The starting design was a 92-residue helical minibinder directed at a GIY-YIG domain-containing protein from the Patescibacteria group. It did not settle into any convincing position on that target. All structures and outcomes here reflect how a prediction model saw the interface, and none was measured in a laboratory.

Target sequence: MHPCLYVLKSLKNGRFYIGSTSDLERRLKEHFGNKSKYTRETGPYKIVFSQIYETLHEARRAEKWLKSLKDRSFIVRIIQSGRLEKKF

Starting design: NEEEAKVRALIYKYTFDILLDMLAGEVSDDDEDGKAFIRDMVSDLLDYLAANPGALRFSDEQIRIVEEGARRLPDVSPEDFDELIALMKANQ

Folding the sequences together gives this model.
């Protein structure tokens, strides 16, 4: 079990999607288990960021906080640095 | 650390699954944006596999999909596709 924050980037429109999970492999299978999803308007997606937290609660707070910023430049910066330093 | 290495392996396994879907038919030869994304994904995967030999295993079907995709998209990094196919064959 690996509680983590992750960010997806749409390869078709460049938009970021922020999520958190206690089981990244299961969550990715849920997102992409239907191959026809690659014909959808916004897919496919690339995972561009991940960070492990000690608990799912921390990962969920990180997700909510990052979404609330509505700040693409900040998302680009953490993708480049590989780390979100804020504690939750 | 070991937990971060496991998460990174999952990310690259997922990246490879996306690449297979794009090569299997989602990207046509006239889709320059799709081809640019394939080039980026192949480069990332090669860097990962070079740094982590044996971290992923590949089936004959996965290799066939990559080979067919490379033939269908001949101007998308042919040297990188050759290297990827060689690495996949070495890690079955």
């Amino acid at each position: 079990m690996h509680p983590c924050l992750y960010v997806l980037k749409s390869l078709k429109n460049g938009r970021f999607y922020i999520g958190s999970t206690s089981d990244l492999e299961r969550r990715l299978k849920e997102h992409f288990g239907n191959k026809s999803k690659y014909t959808r308007e916004t897919g496919p997606y690339k995972i561009v960021f991940s960070q492990i937290y000690e608990t799912l609660h921390e990962a969920r707070r990180a997700e909510k906080w990052l979404k609330s910023l509505k700040d693409r430049s900040f998302i680009v910066r953490i993708i480049q640095s590989g780390r979100l330093e804020k504690k939750f | 650390n070991e937990e971060e290495a496991k998460v990174r392996a999952l990310i690259y396994k997922y990246t490879f699954d996306i690449l297979l879907d794009m090569l299997a038919g989602e990207v046509s030869d006239d889709d320059e944006d799709g081809k640019a994304f394939i080039r980026d994904m192949v480069s990332d995967l090669l860097d990962y596999l070079a740094a982590n030999p044996g971290a992923l295993r590949f089936s004959d079907e996965q290799i066939r999909i990559v080979e067919e995709g490379a033939r269908r998209l001949p101007d998308v990094s042919p040297e990188d596709f050759d290297e990827l196919i060689a690495l996949m064959k070495a890690n079955q």

Every mutation was made in the binder, and each variant was compared with the parent sequence, meaning the best design up to that point.

## Variant 1: I18T

I18 lay in the binder's first helix and, without a reliable pose, had no identifiable partners. For the I18T variant, the predicted affinity improved. The binder now docked, with T18 grazing target F32, P44 and Y45. A smaller, more polar side chain may have suited this spot, though such light contact hardly explained the gain. I18T was carried forward.

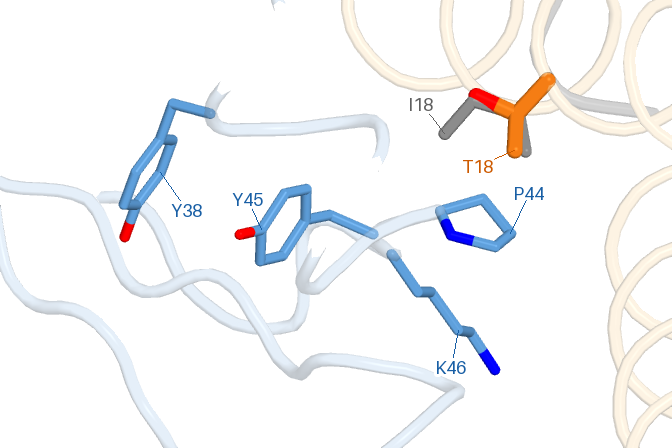
I18T beside target Y38, P44, Y45 and K46, with the old side chain in gray, the new one in orange and target residues in blue, as in all close-ups. Each close-up shows one of several predicted models, with close polar atoms joined by dashes; the text goes by what most predictions agree on, which may be fewer bonds.

## Variant 2: L10A and D21Q

Both mutations fell in helix 1, where L10 had rested against target L24, E25 and L28, and D21 had made no lasting contact. The modelled complex was likely tighter than with the parent sequence. A10 touched only target E25, Q21 reached target F32, and binder I11 gained contact with target L24. Alanine may have let the helix settle, and neutral glutamine may have suited an aromatic neighbor better than aspartate, but their effects could not be separated. Both were kept.

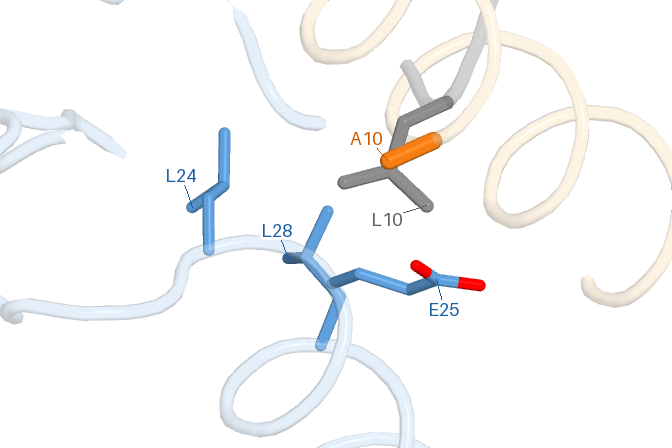
L10A with target L24, E25 and L28.

## Variant 3: K6R, Y14F and I65R

In helix 1, Y14 had packed against target L28 and F32 and hydrogen-bonded to target H31. Neither K6, in the same helix, nor I65, in helix 3, had a steady partner. The variant was predicted to associate less readily than the parent sequence.

F14 lacked the hydrogen bond but added target Y45, K46 and I47 to its packing. R6 brushed target H2, and R65 made no stable contact. Binder D17 lost target F32, and binder F37 lost target Y45. Replacing a hydrophobic residue with arginine at position 65 may have disturbed the binder's fold, though no mutation was isolated. None was retained.

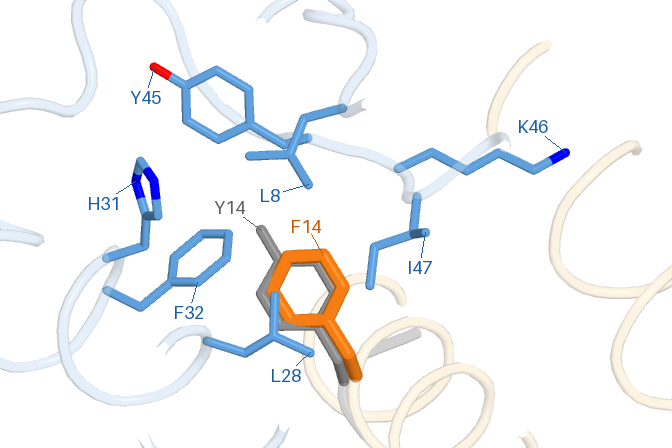
Y14F among target L8, L28, H31, F32, Y45, K46 and I47.

## Variant 4: A10I

Here A10I was examined, at a position that had touched only target E25. Computed binding was essentially unaffected. I10 added contact with target L24, while binder Y14 traded its hydrogen bond to target H31 for one to the backbone of target Y45 and packed against target I47. The site apparently had room for a branched side chain but did not reward it, and alanine stayed.

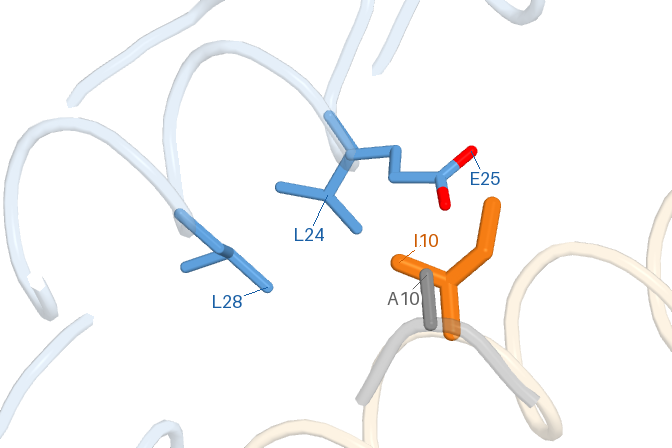
A10I with target L24, E25 and L28.

## Variant 5: D44I

D44, in helix 2, had formed a salt bridge with target K46. D44I was expected to weaken binding severely, and the variant had no dependable pose. Isoleucine cannot pair with a lysine's positive charge, so the salt bridge probably helped hold helix 2 in place. Aspartate was retained.

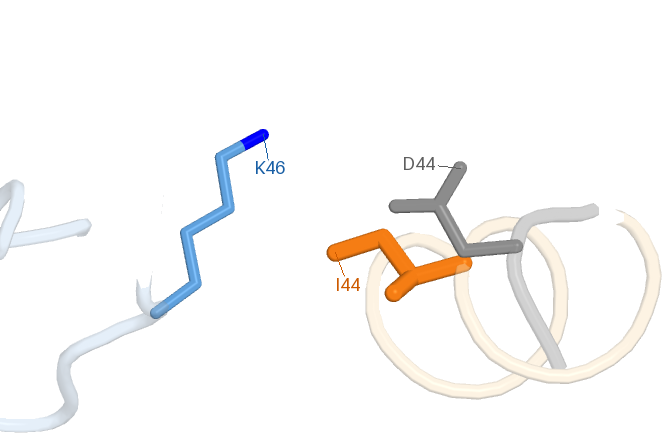
D44I and target K46.

## Variant 6: I11E and Y14E

In helix 1, I11 had lain against target L24 and I47, and Y14 against target L28 and F32, with its hydrogen bond to target H31. With both changed to glutamate, the predicted affinity fell sharply. No clear docking remained. Burying carboxylates against hydrophobic side chains strips them of water with little in return, a plausible cause, although either mutation could have dominated. Both were discarded.

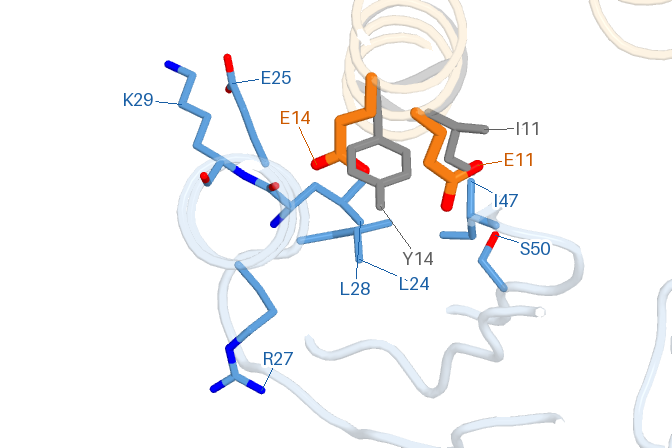
Y14E and I11E, with the variant laid onto the earlier design's pose, near target L24, E25, R27, L28, K29, I47 and S50.

## Variant 7: E3A, K6R and Y14F

Near the start of helix 1, E3 had touched target H2 and K6 had lacked a regular partner. Y14 had its contacts with target L28, H31 and F32. The modelled complex was likely no tighter or looser than with the parent sequence.

A3 still met target H2, R6 found no steady partner, and F14 packed against target L28, F32, Y45 and I47. Broader packing may have offset the missing hydrogen bond. The parent sequence stood.

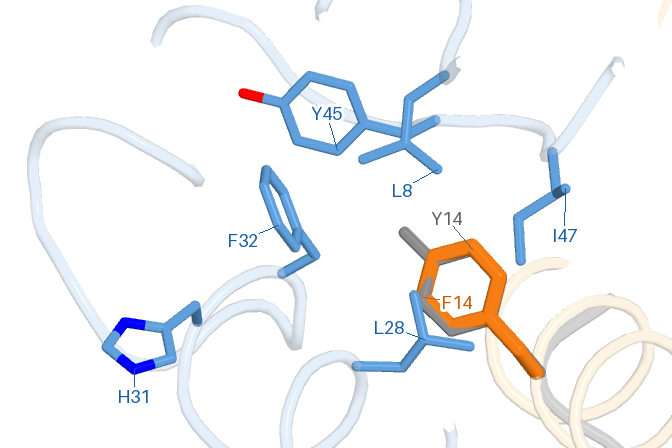
Y14F with target L8, L28, H31, F32, Y45 and I47.

## Variant 8: E3K, Y14F and T18A

Along helix 1, E3 had contacted target H2, Y14 had engaged target L28, H31 and F32, and T18 had skimmed target F32, P44 and Y45. This variant was computed to associate less readily than the parent sequence.

K3 only grazed target M1 and I52, as A18 did target P44 and Y45, while F14 packed against target L8, L28, F32, Y45 and I47. Binder K13 gained a salt bridge to target E25, and binder M41 reached target L11. However, binder D17 and Q21 lost target F32, and binder F37 lost target P44. This reshuffling pointed to no single cause, and all three mutations were dropped.

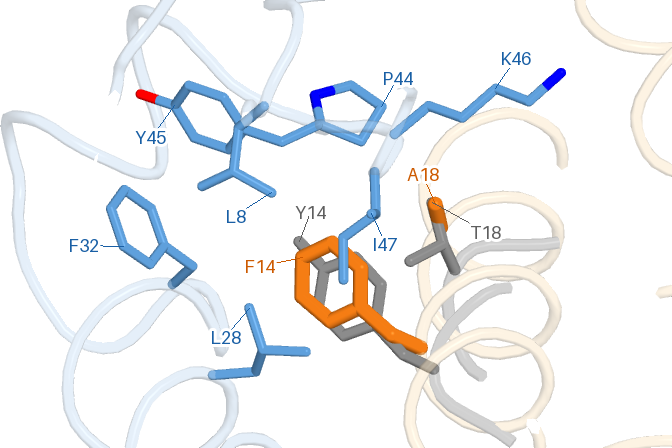
Y14F and T18A with target L8, L28, F32, P44, Y45, K46 and I47.

## Variant 9: E3S

The next mutation, E3S, replaced the glutamate resting on target H2. Predicted binding was about the same. S3 kept the contact and added a hydrogen bond to that histidine. Near a chain end, such a bond probably competes with water and earns little. E3S was not adopted.

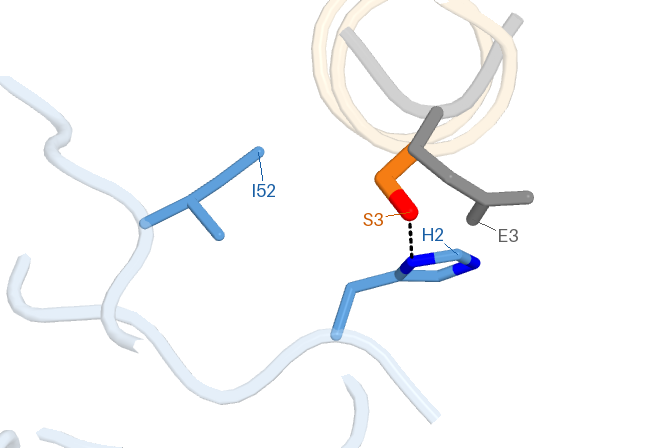
E3S near target H2 and I52.

## Variant 10: F37V

F37, in helix 2, had spread across target L11, P44, Y45 and K46. F37V was expected to weaken binding. V37 reached only target L11. Binder Y14 gained packing on target Y45 but lost its hydrogen bond to target H31, and binder T18 hydrogen-bonded to the backbone of target Y45. These adjustments apparently could not replace the broad aromatic ring, so phenylalanine stayed.

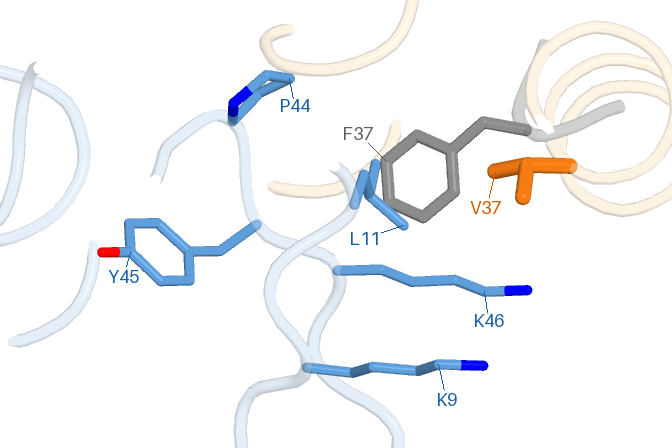
F37V with target K9, L11, P44, Y45 and K46.

## Variant 11: F37L

The same phenylalanine, lying over target L11, P44, Y45 and K46, was changed to leucine. For the F37L variant, the computed affinity declined steeply, and the model could no longer place the binder reliably. Together with the valine result, this suggested a need for a flat ring rather than hydrophobicity alone. Why leucine fared worse than the smaller valine was unclear. F37L was rejected.

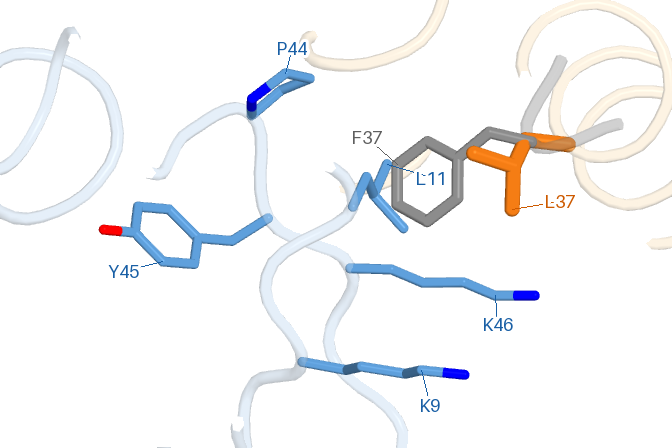
F37L with target K9, L11, P44, Y45 and K46.

## Variant 12: I11L

Binder I11, which had packed against target L24 and I47, was replaced by its isomer leucine. The predicted complex was likely far looser than with the parent sequence, and it had no well-defined pose. The two residues match in size but branch at different carbons, so the site probably depended on isoleucine's shape. I11 was kept.

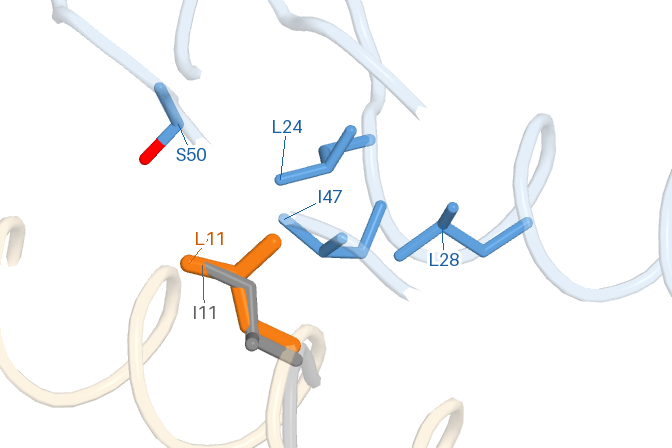
I11L with target L24, L28, I47 and S50.

## Variant 13: D33G

D33, in helix 2, had made only glancing contact with target L11. The D33G variant was predicted to associate about as readily as the parent sequence. G33 touched the same leucine just as lightly, suggesting that the side chain contributed little at this edge of the interface. The parent sequence was unchanged.

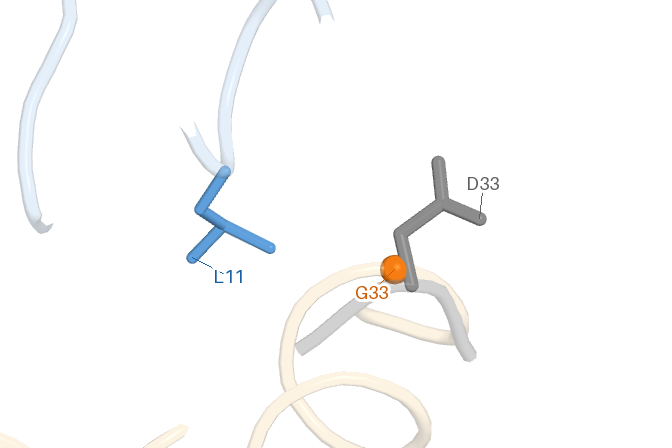
D33G beside target L11.

## Variant 14: K6R, Y14F and M41F

This variant combined K6R and Y14F in helix 1 with M41F in helix 2. K6 and M41 had lacked stable contacts, while Y14 had engaged target L28, H31 and F32. Modelled binding was enhanced.

R6 rested on target H2, F14 on target L8, L28, F32, Y45 and I47, and F41 on target L11 and K46. Binder D17 and Q21 lost target F32, and binder F37 lost target Y45. The new ring at position 41 plausibly helped by covering a leucine and the hydrocarbon stem of a lysine. K6R and Y14F had brought no gain in other company, but M41F was never tested alone, so the credit belonged to the set. All three were carried forward.

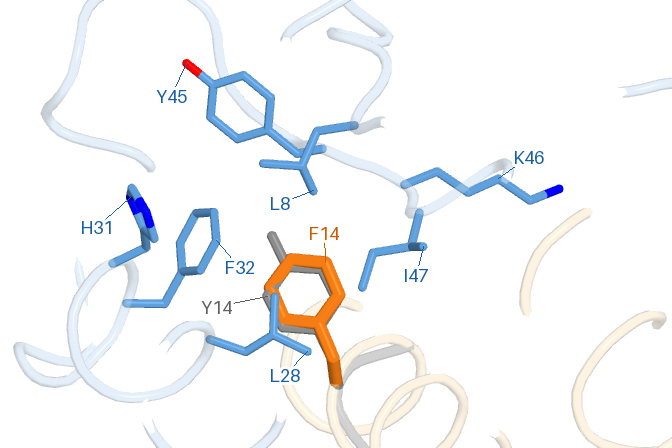
Y14F among target L8, L28, H31, F32, Y45, K46 and I47.

## Variant 15: I11K

In the new parent sequence, binder I11 still sat against target L24 and I47. I11K was expected to weaken binding greatly, and no trustworthy pose emerged. Lysine probably brought both the wrong shape and an unpaired charge to a hydrophobic site, consistent with the earlier substitutions here. Isoleucine remained.

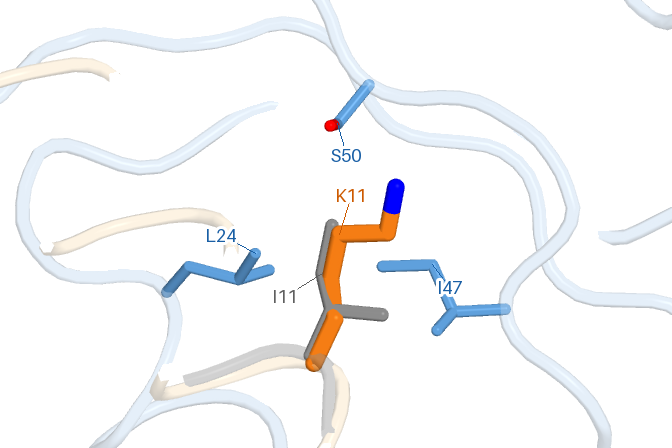
I11K with target L24, I47 and S50.

## Variant 16: E3A

E3, still in contact with target H2, was changed to alanine, this time alone. The predicted affinity improved. A3 touched the same histidine, so the contacts did not explain the gain. Alanine's preference for helices may have contributed, though the mutation had given no net benefit within variant 7. E3A joined the parent sequence.

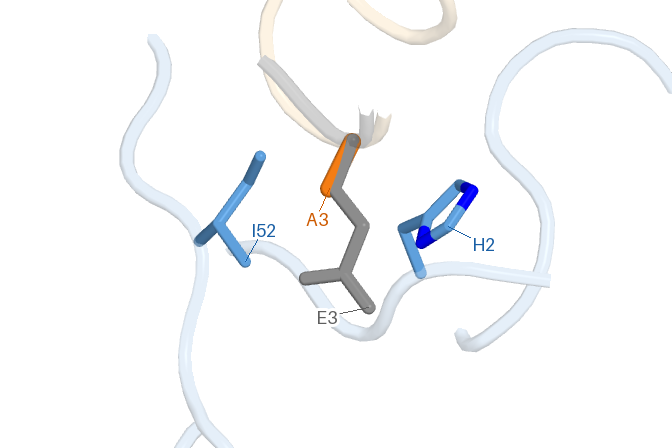
E3A near target H2 and I52.

## Variant 17: K13R, D33P and G34A

K13, in helix 1, had brushed target E25, while D33 and G34, in helix 2, had no consistent partners in this parent sequence. The modelled complex was likely much looser than the parent's. R13 and A34 made no lasting contact, P33 grazed target L11, and binder Q21 lost target Y38. These small changes did not account for so large a drop. Proline, or the loss of a flexible glycine, may have strained the backbone of helix 2. None of the three was kept.

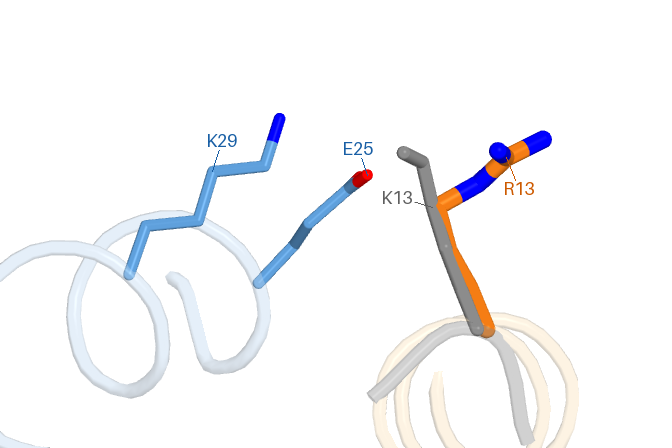
K13R with target E25 and K29.

## The resulting design

The best design was variant 16, carrying E3A, K6R, L10A, Y14F, I18T, D21Q and M41F. Its predicted binding was far better than that of the starting design, and its interface was modelled with confidence.

Final sequence: NEAEARVRAAIYKFTFDTLLQMLAGEVSDDDEDGKAFIRDFVSDLLDYLAANPGALRFSDEQIRIVEEGARRLPDVSPEDFDELIALMKANQ

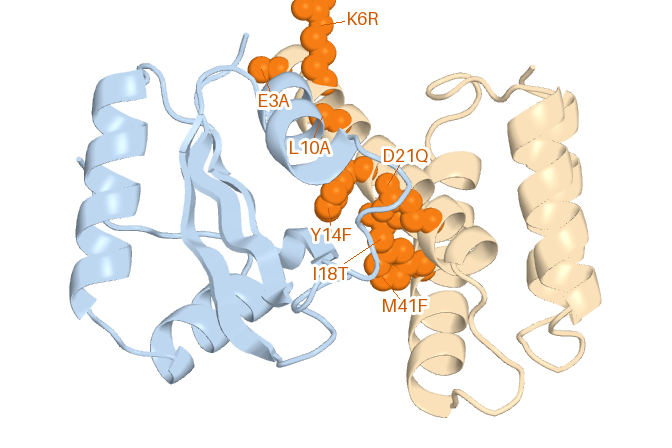
The whole final complex, with the target in pale blue, the binder in pale orange and side chains that differ from the start as orange spheres.

## What the predictions favored

The predictions favored a hydrophobic center on binder helix 1: isoleucine at 11 against target L24 and I47, and an aromatic ring at 14, finally phenylalanine, among target L8, L28, F32, Y45 and I47. On helix 2, they favored phenylalanine at 37 over target L11 and P44, and aspartate at 44 paired with target K46. Binder F41, adopted as part of a set, covered target L11 and K46.

Around this center, the binder did best with alanine at 3 beside target H2, and with threonine rather than isoleucine at 18. Position 10 accepted alanine or isoleucine. Binder R6 also met target H2, binder E4 and V7 lay on target I52, binder Q21 on target K35 and Y38, and binder M22 on target Y38 and P44, though none of these was tested alone.

The predictions argued against charges in the hydrophobic center, even a leucine at binder position 11, smaller aliphatic residues at 37, and loss of the salt bridge at 44. They also suggested caution with proline at 33 and alanine at 34, which fared poorly together with K13R.